Side-chain chemistry of a minibinder against a HEPN domain-containing protein

The site considered here, on a HEPN domain-containing protein, mixes charged side chains, nonpolar side chains and exposed backbone. A binder must displace water from all three, and each repays that cost differently. The problem is to decide which chemistry belongs at each position of a 90-residue minibinder. None of these binders has been made or assayed, and all structures and outcomes are computational predictions.

Target sequence: MPSIFMEKFLQNLQEAEKMIRTADHLIYVTFPLIKDKKLLLKIILETKAAIANCINSILQYEYLYKRINLYKDPMLNFRTFKDKCAQRYKMTGEEIKLILELFEIVEKHKKSTMEFIRREKVIILSENLEQKTISVDKIKEFILLAKSILNKTKDKFNPV

Starting binder sequence: GVSEEQFLRGLVKLLKEMFEKNLEKMHPKAAKKLAAVDPDQDPDIARKEIVKIILKIRFGDDFNDDDFDEYSTRLSDRFKKEVIAEAKKQ

Predicted complex (target, then binder):
């Protein structure tokens, strides 16, 4: 009973923390040394996955304590997070805006035709020639966002 | 699977079709240049010509031929599947 009840929310939180450490190491240590431009997209995806794991951790924690309902549709669950959890976890409107921006970038990546990496920028090109450009500074901003979300999540989960 | 040459020829065909269609209205001179790219030449040369046209539209005065090698180009997984399907039609 106890180890199986070592809860999905805690597993999601631990995975998020690991992903944040990986993204942080890649952007501040590996990328400056190796300058492998392909790392920039990997870092963006890892950071998005980390934030998604934090949000899932929050949703499962709040569901366990019967404060929310969960749905099969991930979009409904994200709306539940935004509408019923974000204020409780002290997430600001600016943080929510950045989460949405990062999630949109990843969706554009999945639906893109081509991506170019030049001068420490990732350029995502759609079929209609619309583009999204992401700088290294913006990637660092998303990593700071992920760290803020993780810390606020941990503060709310505080053990004992 | 498909050879590298088959893949590149499929890529050239799809890039020409897709971007020529999307460029006609806003960038008619670029669309004409893209249509003029010889599809039967060395497919790696054809690919580079097409990508240079697209980058010139995006970056204009900031792009020159020396910049081309500074770009690392990636294809999305979805588009790679389309290219493979096109290459198999040969």
């Amino acid at each position: 009973m106890p180890s199986i009840f070592m809860e999905k929310f805690l597993q999601n939180l631990q995975e998020a923390e690991k992903m944040i450490r990986t993204a942080d190491h890649l952007i501040y240590v590996t990328f400056p040394l190796i300058k492998d431009k392909k790392l920039l997209l990997k870092i963006i995806l890892e950071t998005k996955a980390a934030i998604a794991n934090c949000i899932n951790s929050i949703l499962q924690y709040e569901y366990l304590y019967k404060r929310i309902n969960l749905y099969k549709d991930p979009m409904l669950n994200f709306r539940t997070f935004k509408d019923k959890c974000a204020q409780r976890y002290k997430m600001t409107g600016e943080e929510i805006k950045l989460i949405l921006e990062l999630f949109e970038i990843v969706e554009k990546h999945k639906k893109s035709t081509m991506e170019f990496i030049r001068r420490e920028k990732v350029i995502i090109l759609s079929e209609n020639l619309e583009q999204k450009t992401i700088s290294v500074d913006k990637i660092k901003e998303f990593i700071l966002l992920a760290k803020s979300i993780l810390n606020k999540t941990k503060d709310k989960f505080n053990p004992v | 699977g498909v050879s590298e040459e088959q893949f590149l020829r499929g890529l050239v065909k799809l890039l020409k079709e897709m971007f020529e269609k999307n460029l006609e209205k806003m960038h008619p001179k670029a669309a004409k240049k893209l249509a003029a790219v010889d599809p039967d030449q060395d497919p790696d040369i054809a690919r580079k010509e097409i990508v240079k046209i697209i980058l010139k539209i995006r970056f204009g005065d900031d792009f020159n031929d020396d910049d081309f090698d500074e770009y690392s180009t990636r294809l999305s997984d979805r588009f790679k599947k389309e290219v493979i399907a096109e290459a198999k039609k040969q």

Each trial introduces mutations into the current lead, the best binder so far, and is compared with it. The first lead is the starting design, whose placement on the target is uncertain.

1. The first trial combines N22L and R78L and scores below the starting design. Both mutations exchange a polar side chain for leucine, in binder helices 1 and 5 respectively. Neither design can be placed reliably on the target, so no particular contact explains the decline.

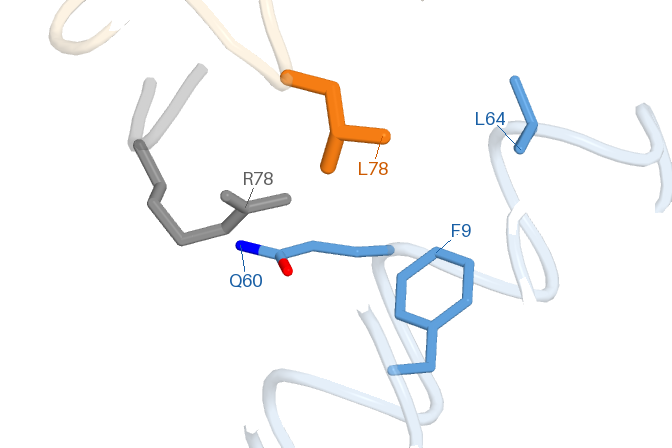
R78L near target F9, Q60 and L64, with the old binder laid onto the new pose, the old side chain gray, the new one orange and target residues blue. Here and below, any dashes link polar atoms that lie close in one sampled model; the text goes by what most predictions agree on, which may be fewer bonds.

2. With L55Y and R78G, the variant also scores below the current lead. Helix 3 gains a bulky aromatic ring, and helix 5 a glycine. Glycine tends to destabilize helices, but without a dependable model of the complex this is only a possible cause.

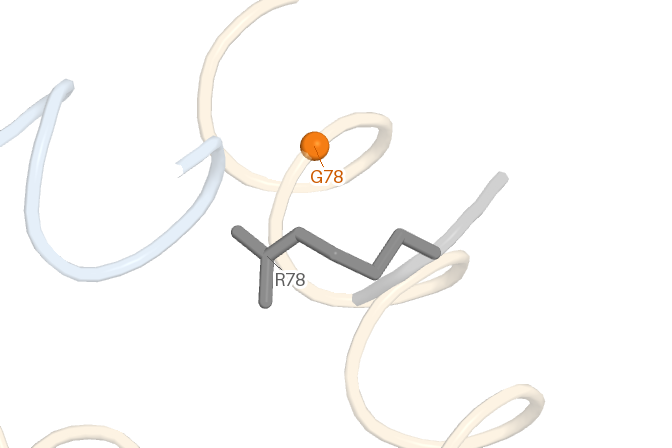
R78G, with the old binder laid onto the new pose and no target residue near enough to draw.

3. F59D together with E70R scores below the current lead. The first puts a carboxylate in place of a hydrophobic ring in helix 3, and the second reverses a charge in helix 4. The binding geometry remains unresolved, leaving their separate effects unknown.

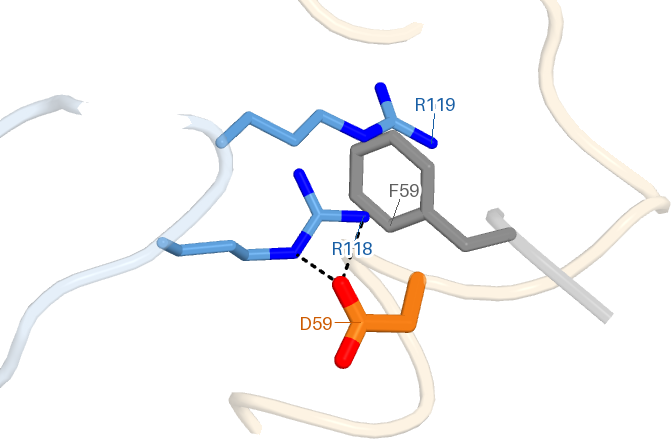
F59D near target R118 and R119, with the old binder overlaid on the new pose.

4. The pair L23F and T73K scores below the current lead. It enlarges a nonpolar residue in helix 1 and replaces a strand-favoring threonine with lysine in the binder's strand. No trustworthy contacts are available to interpret the result.

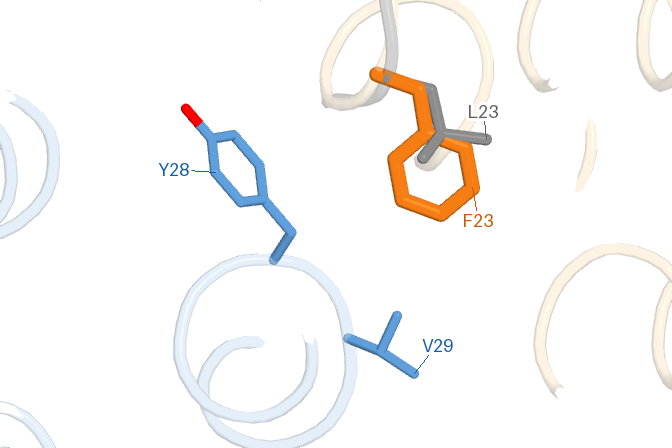
L23F near target Y28 and V29, with the old binder overlaid on the new pose.

5. V51L and I54R, both in helix 3, give a variant that scores below the current lead. Introducing a charge at position 54 is chemically the more drastic change, but the placement is again uncertain and neither mutation is tested alone.

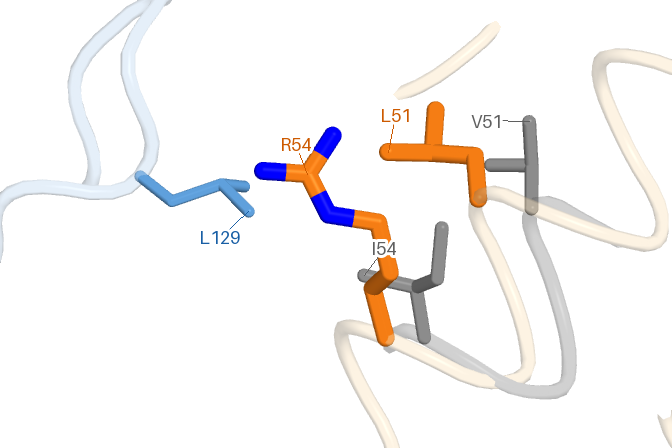
I54R and V51L with target L129, the old binder overlaid on the new pose.

6. The combination of L55R, S72E and L75F scores about level with the current lead. Two new charges, in helix 3 and the strand, and a larger hydrophobic strand residue still yield no well-defined complex. The starting design is retained.

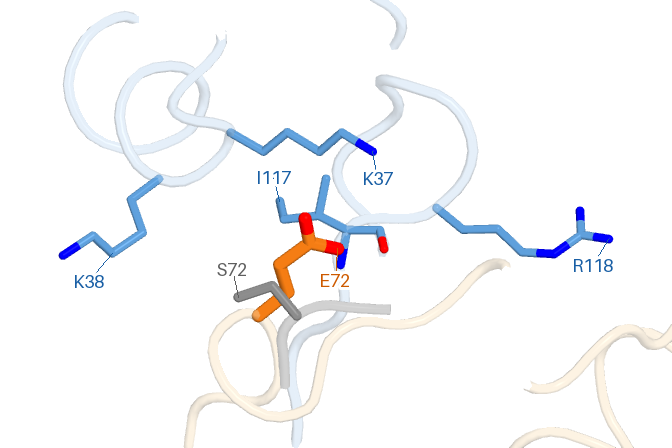
S72E with target K37, K38, I117 and R118.

7. E70M, Y71E and T73E together score about the same as the current lead and are not kept. This variant can be placed on the target, with binder E73 resting against target M114. Binder M70 in helix 4 and E71 in the following loop find no consistent partner.

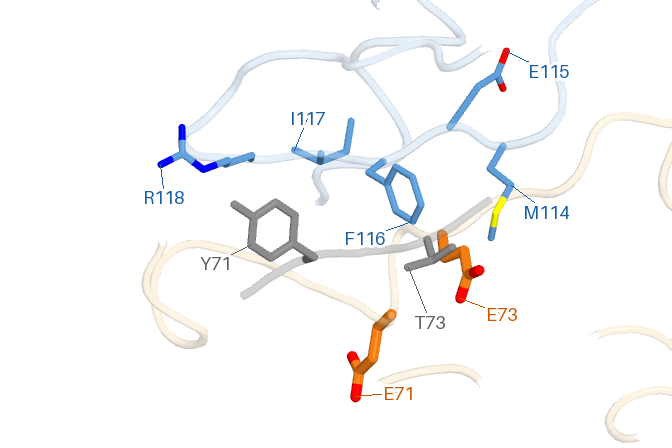
T73E and Y71E with target M114, E115, F116, I117 and R118.

8. The strand mutations S72L and R74V score above the current lead and are carried forward. In a now well-defined complex, binder L72 lies against target K37, K38 and I117. Backbone hydrogen bonds join binder L72 to target I117 and binder V74 to target E115, as in a shared β-sheet. Valine favors strand geometry, and leucine can cover both isoleucine and the hydrocarbon stems of lysines. Either property could underlie the gain.

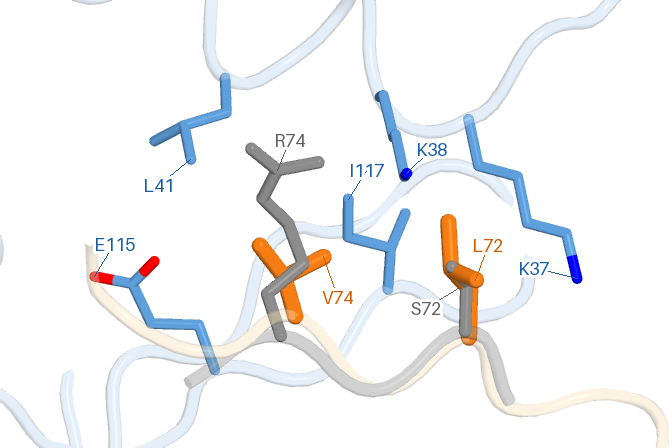
S72L and R74V with target K37, K38, L41, E115 and I117.

9. A variant carrying F19L, V51L and R58I scores far above the current lead and replaces it. In helix 3, binder R58 contacts target L125 and hydrogen-bonds to Q131, whereas I58 gives up that bond and lies against target F116, L125 and Q131. Position 51 keeps its contact with target F116. In helix 1, L19 retains target L129 but loses M114, while binder M18 and N22 also reach L129. Isoleucine plausibly suits this largely nonpolar patch better than arginine, although the credit belongs to the three mutations jointly.

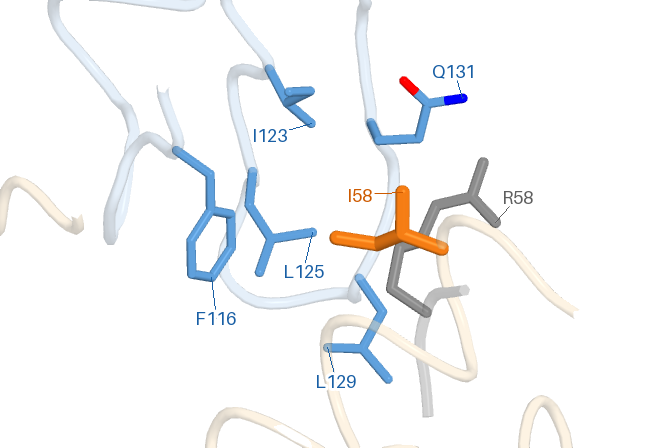
R58I with target F116, I123, L125, L129 and Q131.

10. Y71S with F79L scores far below the current lead. In the binder loop, Y71 both lies against and hydrogen-bonds to target R118, while serine keeps only the contact. In helix 5, L79 still meets target T113. Elsewhere, binder K25 loses its hydrogen bond to the backbone of target N128, and binder E70 no longer rests against R118. The smaller side chains may cover the target less well, and new contacts from binder L23, I54 and F59 do not appear to compensate.

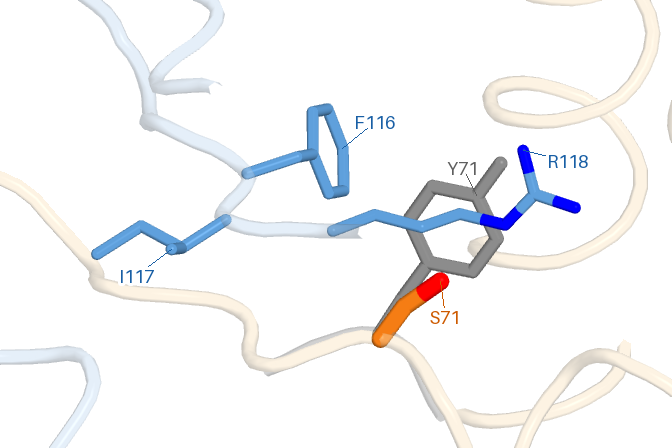
Y71S with target F116, I117 and R118.

11. Introducing D67P, E70R and L75Y gives a design that scores below the current lead. In the lead's helix 4, D67 forms a salt bridge with target R118, and E70 with target R118 and R119. All of these disappear: P67 has no stable partner, and R70 only grazes target K37 and R118. Binder Y75 sits more fully against target M114 than leucine does, but the lost charge complementarity probably outweighs this.

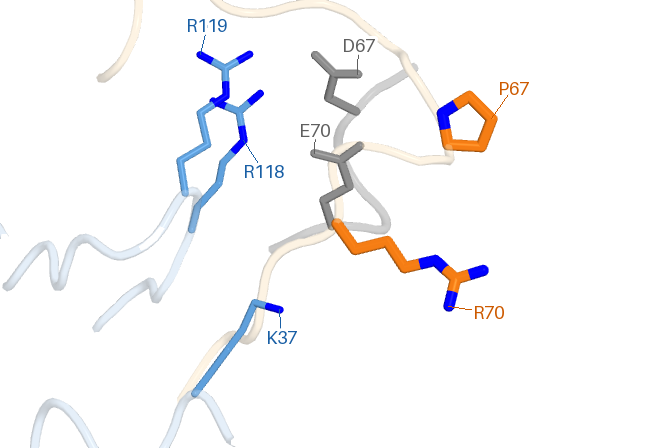
E70R and D67P with target K37, R118 and R119.

12. F59L and L72F score above the current lead, and both are kept. Their partners are unchanged, with L59 in helix 3 against target I123 and F72 against target K37, K38 and I117, its backbone hydrogen bond intact. Binder L75 gains contact with target M114, while binder M18 leaves target L129 and binder E70 loses a backbone hydrogen bond to target K37. The broader ring at 72 may cover the lysine stems better, though the contacts alone do not explain the gain.

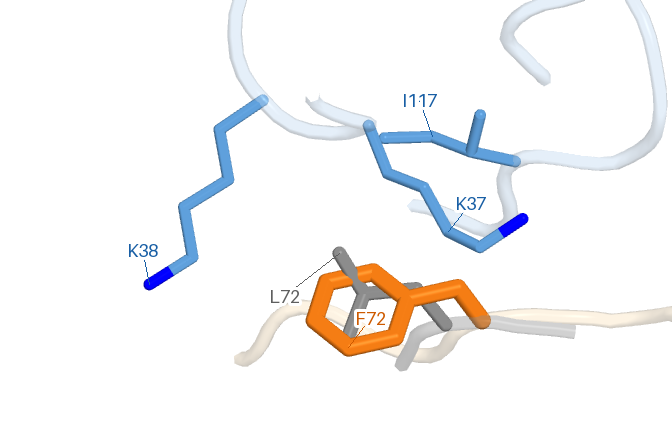
L72F with target K37, K38 and I117.

13. The acidic pair Y71E and F72D scores below the current lead. Binder D72 forms a salt bridge with target K37 and stays paired with I117, but loses K38. Binder E71 leaves target R118 and merely brushes K37. In helix 3, L51 and L59 lose target F116 and I123 respectively. Even beside basic residues, these two positions appear better served by aromatic surface than by negative charge.

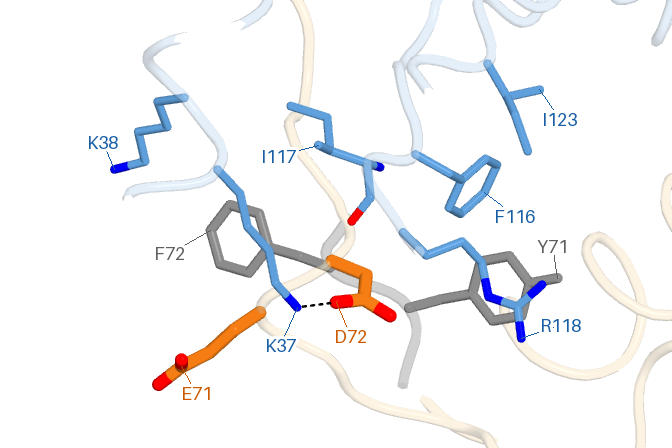
F72D and Y71E with target K37, K38, F116, I117, R118 and I123.

14. With K25R, V74F and R78M, the design scores far below the current lead. In the lead, K25 and R78 hydrogen-bond to the backbone of target N128 and S112 respectively, while V74 touches target K38 and pairs with E115. The variant has no reliable placement. Methionine cannot donate arginine's hydrogen bond, and phenylalanine may crowd the paired strands, but the cause cannot be isolated.

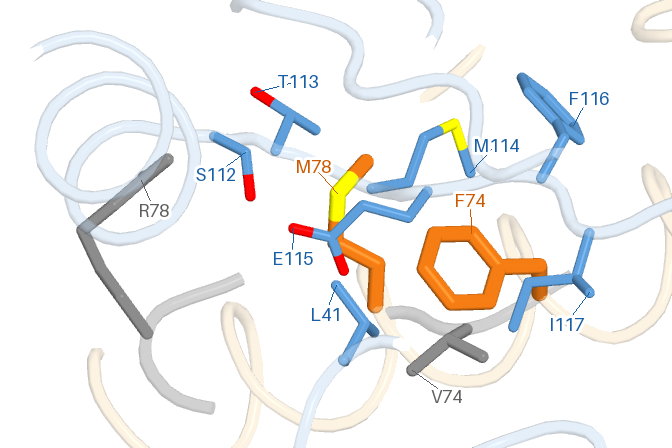
V74F and R78M with target L41 and S112 through I117, the variant laid onto the earlier design's pose.

15. I58V, E70Y and L75W score far below the current lead. Valine shortens the side chain covering target F116, L125 and Q131, tyrosine removes the charge paired with target R118 and R119, and tryptophan adds bulk beside target M114. Any of these could contribute, as the complex is no longer well defined.

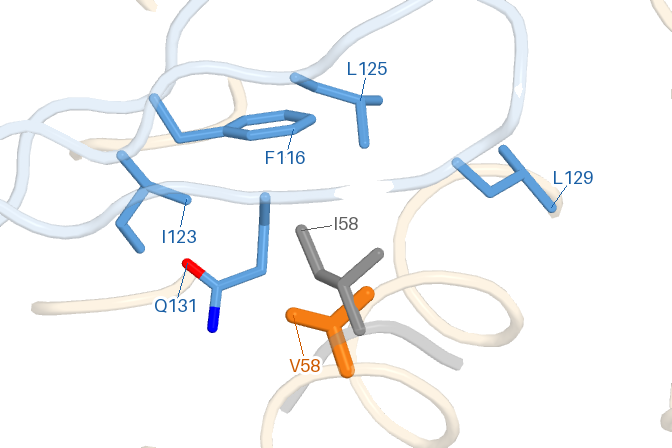
I58V with target F116, I123, L125, L129 and Q131, the variant laid onto the earlier design's pose.

16. E70K combined with R78I scores far below the current lead. The variant's orientation is uncertain, so the explanation rests on the lead's contacts. Lysine at 70 would face target R118 and R119 with a like charge, and isoleucine at 78 could not offer a side-chain hydrogen bond to the backbone of target S112.

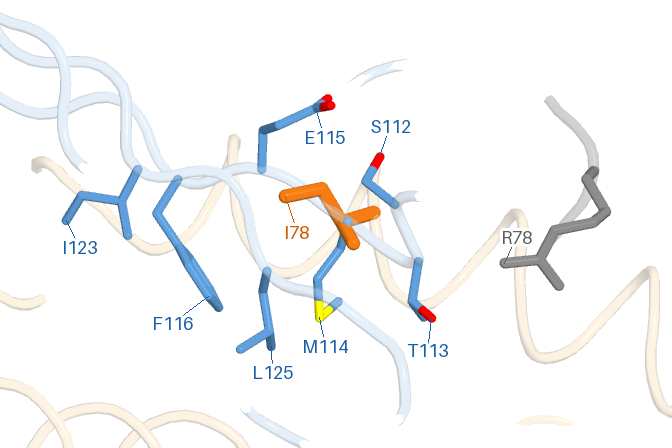
R78I with target S112 through F116, I123 and L125, the variant laid onto the earlier design's pose.

17. The strand mutations F72V and L75S score below the current lead. Binder V72 keeps target K37, K38 and the backbone bond to I117, but no longer nestles against I117. Binder S75 still touches target M114. Binder E70 loses its salt bridge to target R119, although new hydrogen bonds reach target K37 and K111. Reduced nonpolar coverage along the strand is a reasonable explanation.

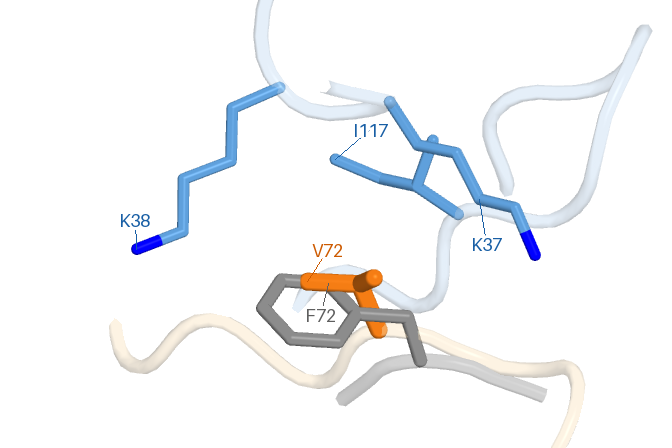
F72V with target K37, K38 and I117.

The best design overall is that of trial 12. It carries F19L, V51L, R58I, F59L, S72F and R74V relative to the starting design, scores far above it, and has a confidently modelled interface.

Final binder sequence: GVSEEQFLRGLVKLLKEMLEKNLEKMHPKAAKKLAAVDPDQDPDIARKEILKIILKIILGDDFNDDDFDEYFTVLSDRFKKEVIAEAKKQ

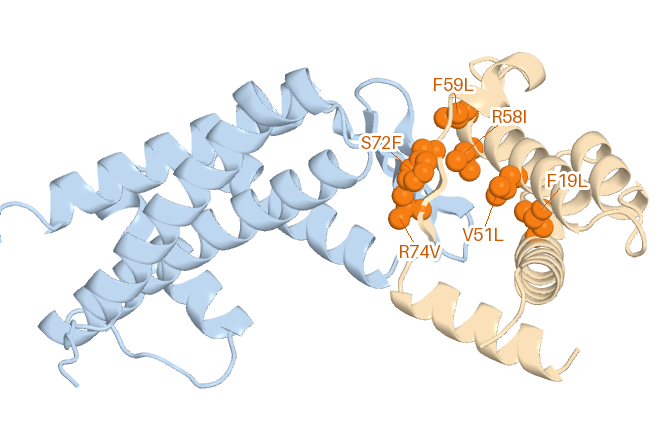
The final complex, with the target pale blue, the binder pale orange and side chains that differ from the start as orange spheres.

The predictions favor a binder strand that pairs with the backbone of target E115 and I117. Position 72 does best with a large hydrophobic side chain over target K37, K38 and I117, accompanied by valine at 74 and leucine at 75. Alongside the strand, they favor aliphatic residues at binder positions 19, 51, 58 and 59, covering target F116, I123, L125 and L129.

Around this core, the favored polar groups have specific partners. Acidic residues at binder 67 and 70 meet the target's R118 and R119 pair, binder Y71 lies against R118, and binder N22, K25, S76 and R78 hydrogen-bond to the target backbone. The predictions disfavor positive charge at 70, small or acidic residues at 71 and 72, and loss of arginine at 78, and no variant with an aromatic residue at 74 or 75 scores above its lead. Because every trial changes several residues, these preferences are inferences about predicted binding drawn from combinations.